# Nanobody mutations against a DUF3889 domain-containing protein

The target is a DUF3889 domain-containing protein from Bacillaceae.

Target sequence: MSCFLIAGILAGIAEPRLVYSAHQQEPAYAKWSRIAIQEVKRKYPDAKLLDYKHIGREKVDAELAAEKFKLWVRQGSREFGLFVTVEFNEKTQKVKSIHFKESES

Starting nanobody, numbered sequentially along the chain: EVQLVESGGGLVQPGGSLTLSCAASGSISRTGWMAWYRQAPGKKRELVAGIAPDGLAIYADSVKGRFTISRDNAKNSVYLQMNSLRAEDTAVYYCAVRRPFGPGLQHWGQGTLVTVSS

A model of the two together, with the target as the first chain:
């Protein structure tokens, strides 16, 4: 379509925060990715986000699921990976816990 | 070598709009994080917006609601739609691109000047 590249990206596109240029909808994990990033900003307030990906979703038990992400961050002169697991209740959609694991790669 | 070509800068009245474009080419087959930075005279270069390959975007507080970042992964390109421009948005805008994940250099474009002036 008139991707944003077409002359006259139209000011009339005033829709909600749909920043996925190749998609018309956010992925199903989008709210969990925002939660993960916000919690990383709280735990690592000076870190800069350099990359991010969704690893996947796991069923933890009958009631809980986990969304897993990997971030690449820089804190000062140090760059490192950060695995983030957001556990939540599938029925209530409430976060139960968030776990972090640092990675060299 | 990776080459970044920015375009779309120029002179615009306050309240106006501009669209910046940046395409990555050369020895880079896929792009990871892509971003726009800006540097006004006498100030440090600051992040304006960044976008992940899946399209998740982050914005500086000063531009939220006025600027929109987007990307086209097939073209290794990133865009910045700037609306409601103000004099304080005057700066050289730089495209920045990383390869997917891992330590490595952030590649920078040469910059495109945006001037917001009556």
């Amino acid at each position: 379509m008139s991707c944003f590249l077409i002359a006259g990206i139209l000011a009339g596109i005033a829709e909600p925060r749909l920043v996925y240029s190749a998609h018309q909808q956010e992925p199903a994990y989008a709210k969990w990715s925002r939660i993960a990033i916000q919690e990383v900003k709280r735990k690592y307030p000076d870190a800069k986000l350099l990359d991010y990906k969704h690893i996947g979703r796991e069923k933890v038990d009958a009631e809980l699921a986990a969304e897993k992400f990997k971030l690449w961050v820089r804190q000062g002169s140090r760059e490192f990976g950060l695995f983030v697991t957001v556990e939540f209740n599938e029925k209530t959609q409430k976060v139960k816990s968030i776990h972090f694991k640092e990675s060299e790669s | 070598e990776v080459q970044l070509v920015e375009s779309g800068g120029g002179l615009v009245q306050p309240g106006g709009s501009l669209t910046l474009s940046c395409a990555a080419s050369g020895s880079i087959s896929r792009t990871g994080w892509m971003a726009w930075y800006r540097q006004a005279p006498g100030k440090k270069r600051e992040l304006v917006a960044g976008i992940a390959p899946d399209g998740l975007a982050i914005y500086a507080d000063s531009v939220k609601g006025r600027f929109t970042i987007s990307r086209d992964n097939a073209k290794n390109s990133v865009y910045l739609q700037m609306n409601s421009l103000r004099a304080e948005d005057t700066a050289v805008y730089y495209c920045a691109v990383r390869r997917p994940f891992g330590p490595g250099l952030q590649h920078w474009g040469q910059g495109t000047l945006v001037t917001v002036s009556s």

All structures and binding effects described here, however plausible, are computed rather than measured.

## 1. What do W33R, L56F and I58L do to the starting design?

Predicted affinity is far lower. In the parent, meaning the best design so far, CDR1 Trp33 rests against target Leu49, Leu50 and Asp51. In CDR2, Leu56 meets target Tyr52, while Ile58 grazes target Ile37 and Leu49. A charged arginine may suit the target's leucines poorly, but the mutant cannot be placed reliably, and no one mutation can be blamed.

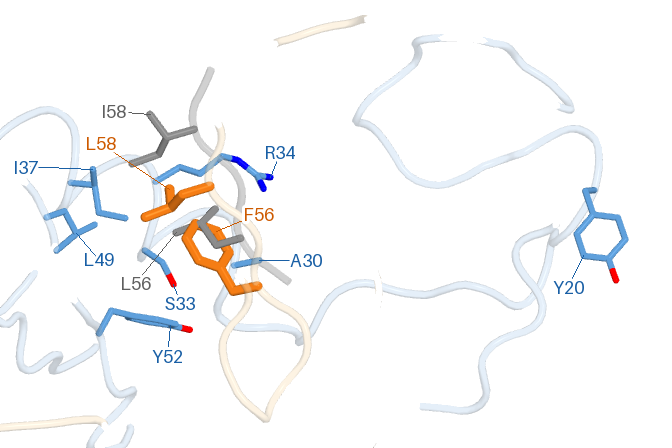
L56F and I58L near target Ile37, Leu49 and Tyr52, with old side chains gray, new ones orange and target residues blue. Here and below, any dashes link polar atoms that lie close in one sampled model; the text goes by what most predictions agree on, which may be fewer bonds.

## 2. How does a mutant with P53I and F101R fare?

It is a poorer predicted binder, with an uncertain position on the target. The parent's Pro53 only brushes the surface, but CDR3 Phe101 nestles among target Asp51, Tyr52, Lys53, Lys70, Leu71 and Trp72. Arginine would put a positive charge near those lysines, a plausible cost, while losing proline may reshape CDR2.

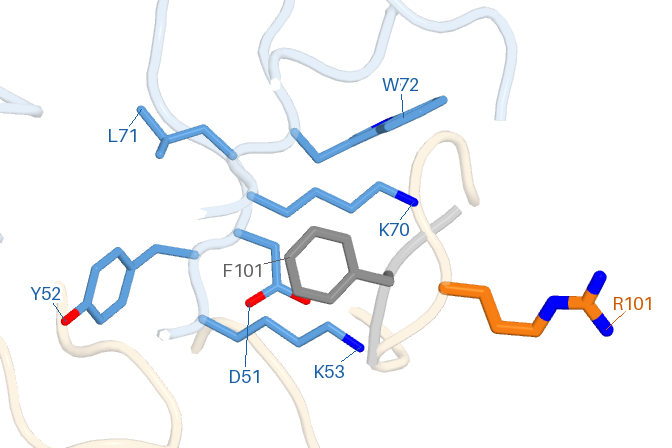
F101R laid onto the parent's pose, beside target Asp51, Lys53, Lys70 and Trp72.

## 3. What follows from W33G, L56F and I58L?

This mutant is a much poorer predicted binder, and no dependable complex emerges. Glycine leaves binder position 33 without a side chain to cover the target strand from Leu49 to Asp51. The CDR2 mutations shared with the first mutant may also contribute.

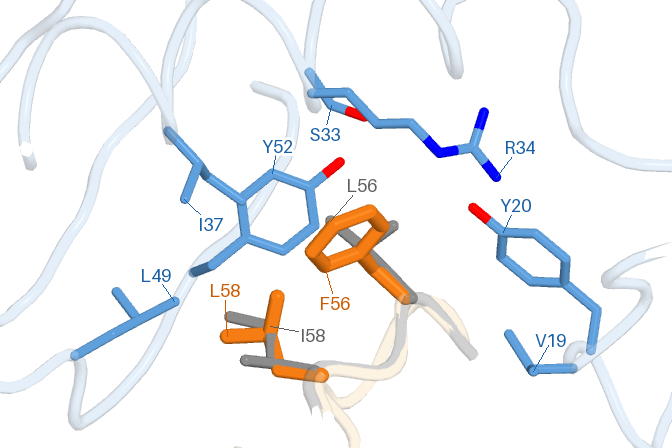
L56F and I58L laid onto the parent's pose, near target Ile37, Leu49 and Tyr52.

## 4. How do Y59M, R98Y and P103L affect binding?

Predicted affinity falls sharply. In the parent's CDR3, Arg98 lies against target Leu50 and forms a salt bridge with target Glu79, while Pro103 leans on target Trp72. Binder Tyr59 has no lasting contact. The mutant's placement is unresolved, but losing the charge pair and the rigid proline could both matter.

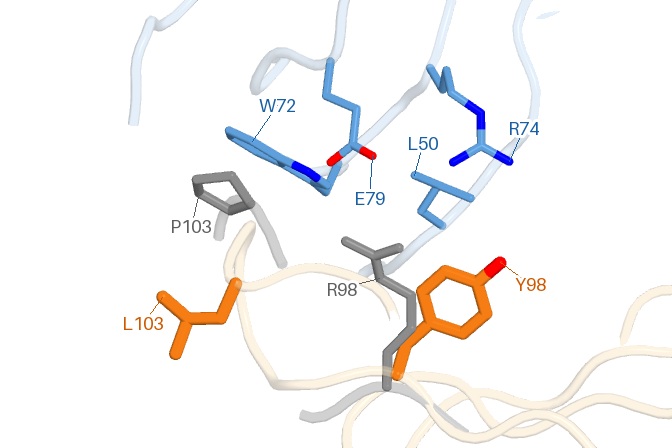
R98Y and P103L laid onto the parent's pose, with target Leu50, Trp72, Arg74 and Glu79.

## 5. What happens with W33G, I58L and R98S?

Predicted affinity is much lower, with no trustworthy binding arrangement. Binder Trp33 and Arg98 both cover target Leu50 in the parent, so shrinking them together probably exposes this hydrophobic spot. Serine also cannot keep the salt bridge to target Glu79.

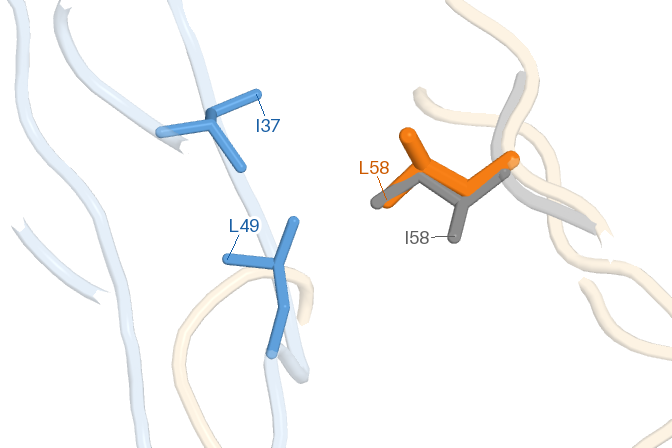
I58L laid onto the parent's pose, beside target Ile37 and Leu49.

## 6. What is the effect of A57F and L105T?

The mutant is a better predicted binder and becomes the parent. Binder Ala57 has no persistent contact, whereas Phe57 lies against target Glu26 and makes backbone hydrogen bonds with target Glu26 and Arg34. Binder position 105 makes no steady contact either way. The new CDR2 contacts offer the likelier explanation, although the nanobody also shifts and neither mutation is tested alone.

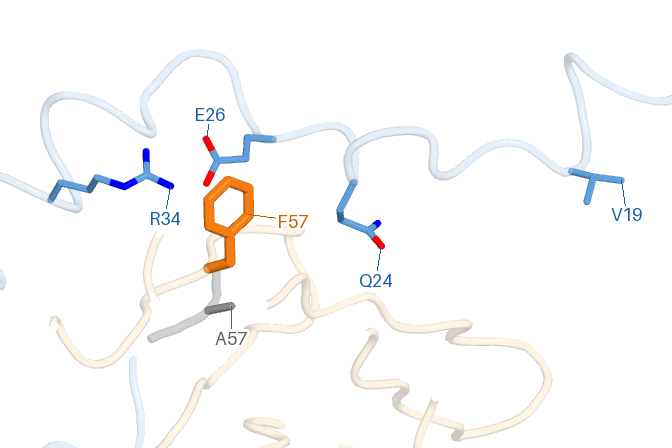
A57F beside target Gln24, Glu26 and Arg34.

## 7. How does the parent respond to W33G, F57A and I58L?

The result is a far poorer predicted binder that cannot be positioned with confidence. The parent's Trp33 now spans target Leu49 through Tyr52, and its Phe57 meets target Glu26. Trimming both presumably costs packing, while the role of the subtler change at binder position 58 is unclear.

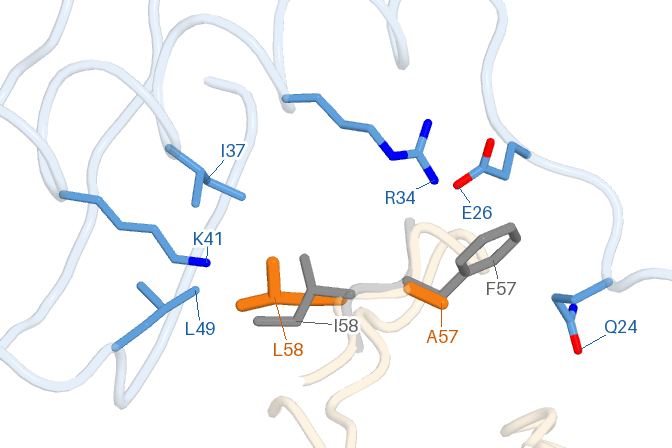
F57A and I58L laid onto the parent's pose, near target Glu26, Arg34, Ile37 and Leu49.

## 8. What comes of pairing L56I with F57A?

Predicted affinity is about the same, so the parent stays. Like leucine, binder Ile56 touches target Ala30, Ser33 and Tyr52, but it trades target Arg34 for Pro27. Binder Ala57 loses the phenylalanine's contacts, while Ile58 settles against target Ile37. Either the gains offset the losses, or binder Phe57 matters less than its contacts suggest.

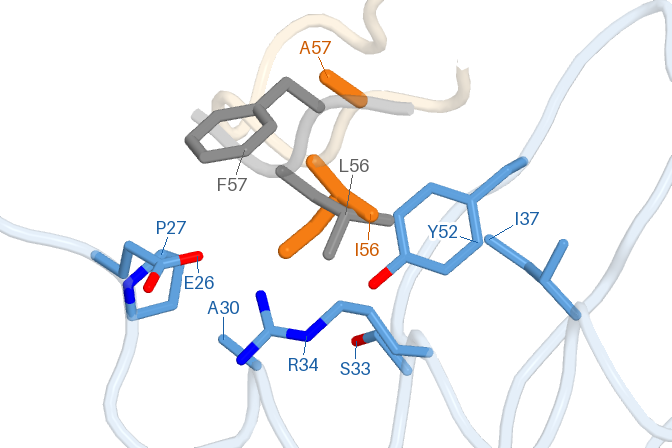
L56I and F57A among target Glu26, Pro27, Ala30, Arg34 and Tyr52.

## 9. What do R98W and F101Q change?

They lower predicted affinity. Binder Trp98 keeps the contact with target Leu50, adds target Asp51 and Trp72, and hydrogen-bonds to that aspartate. Binder Gln101, however, holds none of phenylalanine's contacts. Polar glutamine seems a poor match for that patch, and the gains at position 98 apparently cannot compensate.

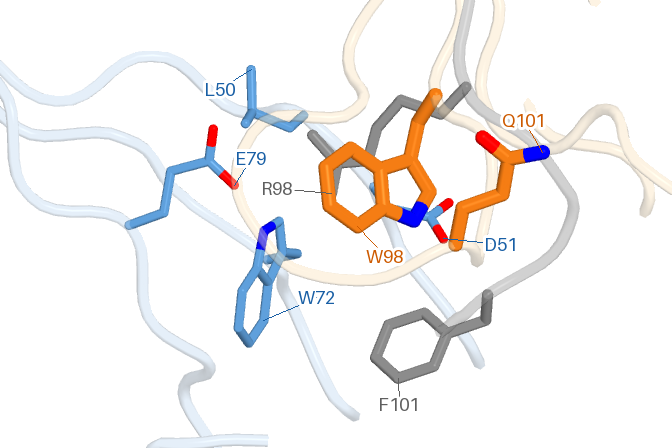
F101Q and R98W, with the parent laid onto the new pose, near target Leu50, Asp51 and Trp72.

## 10. Where do F57T and R98I lead?

They give a much poorer predicted binder with no well-defined placement. In the parent, Phe57 meets target Glu26 and Arg34, and Arg98 lies along target Leu50. Since an earlier mutant tolerates losing Phe57, suspicion falls on the shorter, uncharged Ile98, though threonine may carry its own cost.

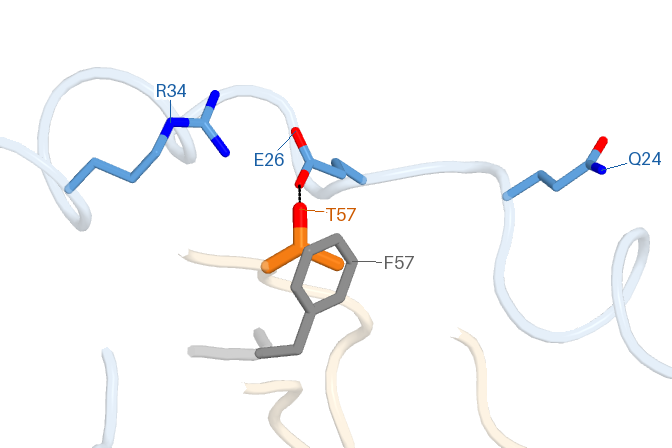
F57T beside target Gln24, Glu26 and Arg34.

## 11. How does the combination of R99M, F101M and Q106Y compare?

Predicted affinity is essentially unchanged, and the parent is kept. Binder Met101 retains contact with target Asp51, Tyr52, Lys53 and Lys70 and adds a backbone hydrogen bond to Asp51, but loses target Leu71 and Trp72. Binder position 99 remains peripheral, while Tyr106 sits more closely against target Leu50 than glutamine does. Flexible, hydrophobic methionine appears to be a workable substitute for Phe101, perhaps helped by the tyrosine.

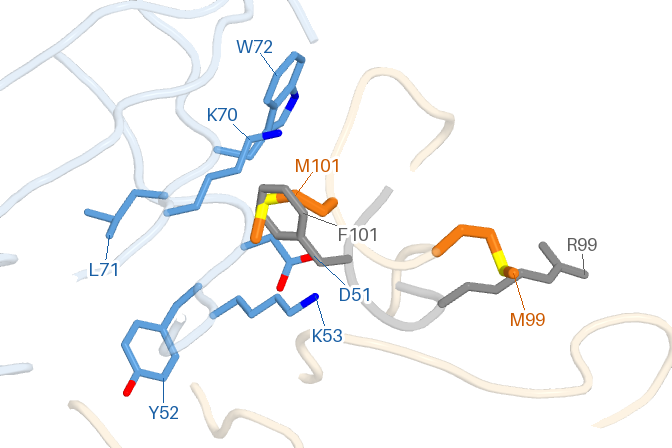
F101M and R99M with target Asp51, Tyr52, Lys70 and Trp72.

## 12. What happens when I51L accompanies D54L?

Predicted affinity drops steeply, leaving the complex uncertain. The parent's Ile51 has no regular target contact, but its Asp54, in CDR2, hydrogen-bonds to target Tyr29 and Tyr52. A leucine side chain cannot accept bonds from tyrosine hydroxyls, which probably explains much of the loss.

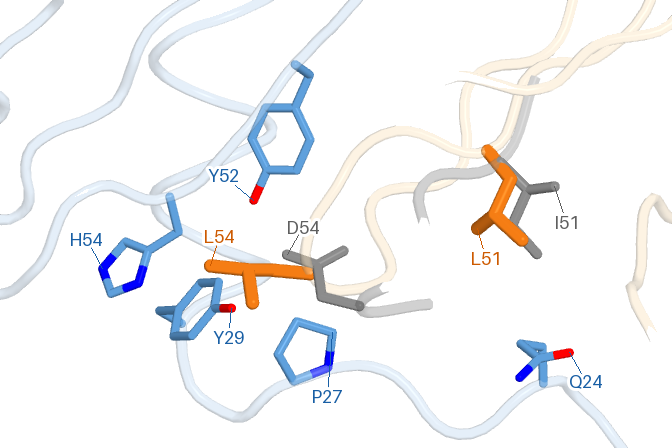
D54L and I51L laid onto the parent's pose, near target Tyr29, Tyr52 and His54.

## 13. How do W33R and L56I fare together?

The mutant is a far poorer predicted binder and has no reliable pose. L56I, facing the target helix around Ala30, is tolerated in mutant 8. That points to binder Arg33, whose charge may sit badly beside target Leu49 and Leu50 despite the nearby Asp51.

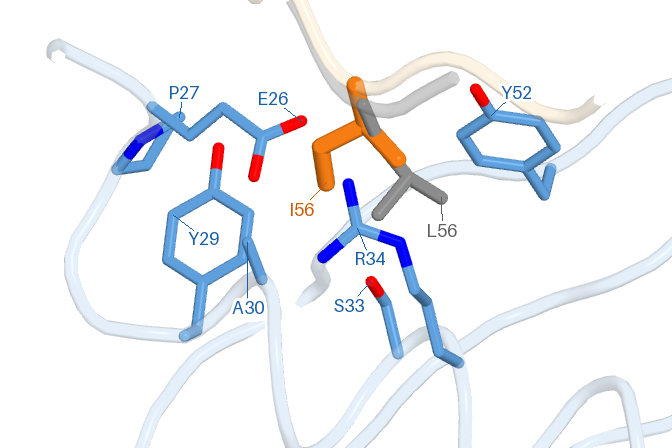
L56I among target Pro27, Ala30, Ser33 and Tyr52.

## 14. What results from W33I, F57A and R99L?

Predicted affinity is far lower, and the mutant's contacts cannot be established. Binder Arg99 only skims target Asp51, and both it and Phe57 are replaced in earlier mutants without net loss. Binder Ile33 is therefore the main suspect: though hydrophobic, it branches close to the backbone and may fit the target strand awkwardly.

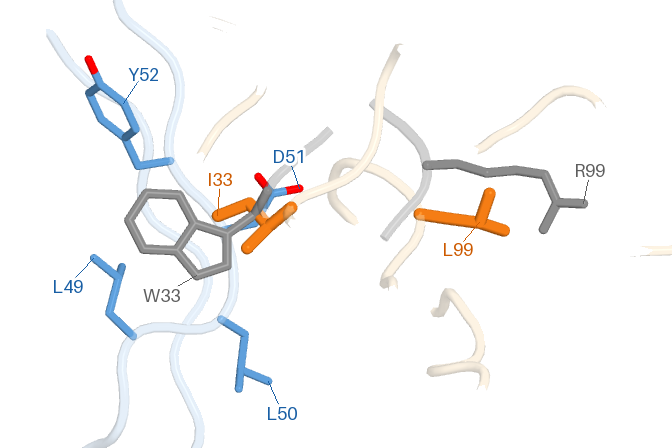
W33I and R99L beside target Leu49, Leu50, Asp51 and Tyr52.

## 15. What do D54V and F101W do?

They make a much poorer predicted binder with no settled position. Binder Val54 cannot reproduce aspartate's hydrogen bonds to target Tyr29 and Tyr52. Binder Trp101 might also crowd the patch around target Lys70 and Trp72, but the effects cannot be separated.

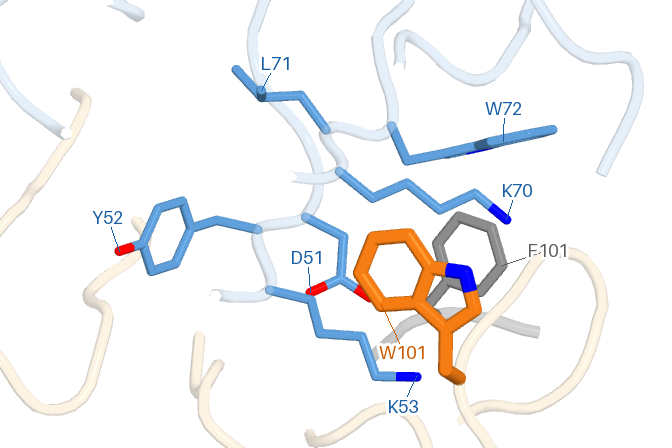
F101W among target Tyr52, Lys53, Lys70 and Trp72.

## 16. What follows from W33L and Q106P?

Predicted affinity is far higher, and this mutant becomes the parent. Binder Leu33 exchanges tryptophan's broad packing for a backbone hydrogen bond to target Asp51. Binder Pro106 loses a glancing contact with target Leu50, while Ile58 closes onto target Leu49. Leucine may allow a closer fit and proline may stiffen CDR3, but the contacts alone do not explain so large a gain.

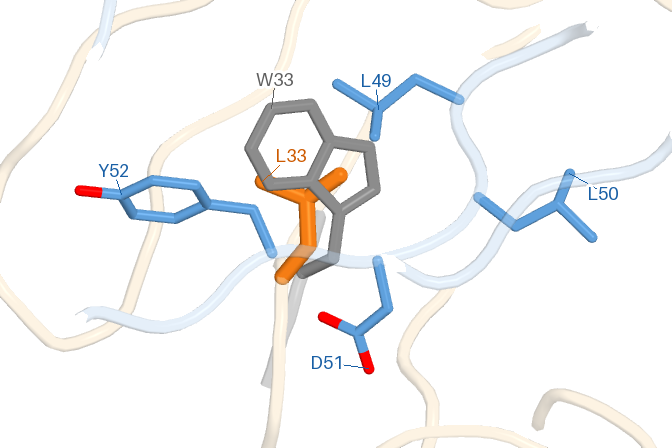
W33L beside target Leu49, Leu50, Asp51 and Tyr52.

## 17. How do L56I, I58F and P100G affect the design?

The mutant is a better predicted binder, and its mutations are kept. Binder Ile56 adds target Pro27 to leucine's contacts, Phe58 covers target Leu49 and Leu50 instead of Ile37 and Leu49, and Gly100 now brushes target Asp51.

The nanobody shifts, bringing framework Leu47 against target Leu50 and framework Asp61 into a salt bridge with target Lys41. Binder Leu33 loses its hydrogen bond, and Phe57 leaves target Glu26. Better coverage of the leucines and the new charge pair plausibly outweigh these losses.

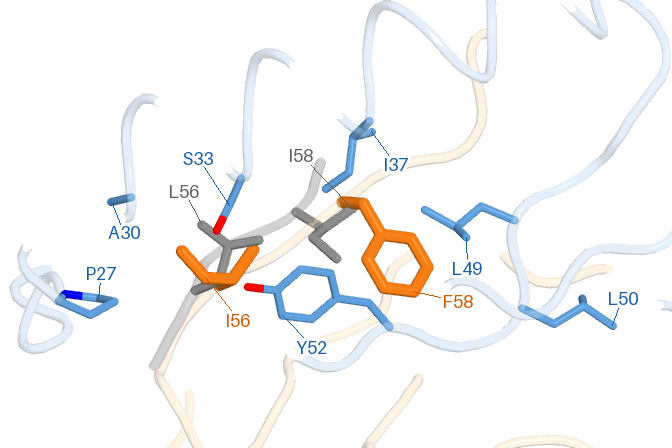
L56I and I58F with target Pro27, Ile37, Leu49, Leu50 and Tyr52.

## What this target wants from a binder

Mutant 17 is the best overall and a far better predicted binder than the starting design. It carries W33L, L56I, A57F, I58F, P100G, L105T and Q106P.

Final sequence: EVQLVESGGGLVQPGGSLTLSCAASGSISRTGLMAWYRQAPGKKRELVAGIAPDGIFFYADSVKGRFTISRDNAKNSVYLQMNSLRAEDTAVYYCAVRRGFGPGTPHWGQGTLVTVSS

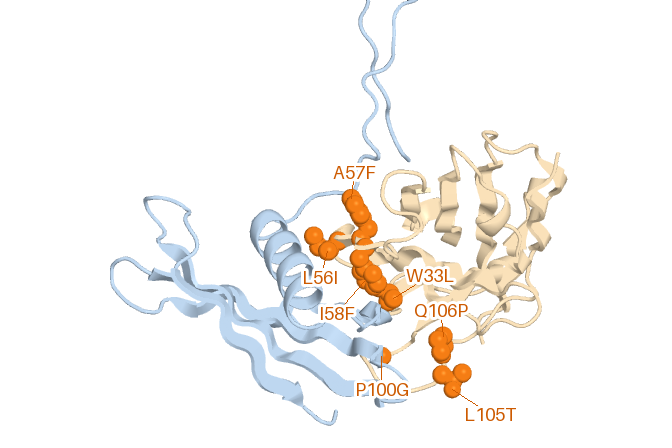
The final complex, with the target pale blue, the binder pale orange and side chains that differ from the start as orange spheres.

The predictions favor a binder that covers the target strand from Leu49 to Lys53 with hydrophobic side chains, supported by a few polar contacts. In CDR2, that means Asp54 hydrogen-bonding to target Tyr29 and Tyr52, leucine or isoleucine at 56 against the helix, and Phe58 over the target's leucines. In CDR3, it means phenylalanine, or possibly methionine, at 101, with Arg98 and the Gly102 backbone meeting target Asp51, and Pro103 against target Trp72. Binder Leu33 is favored in combination with Pro106, and framework Leu47 and Asp61 extend the interface.

The predictions disfavor glycine, arginine or isoleucine at binder position 33, aliphatic residues at 54, arginine or glutamine at 101, and the replacements tried for Arg98. Every mutant combines mutations, so each of these preferences remains an inference.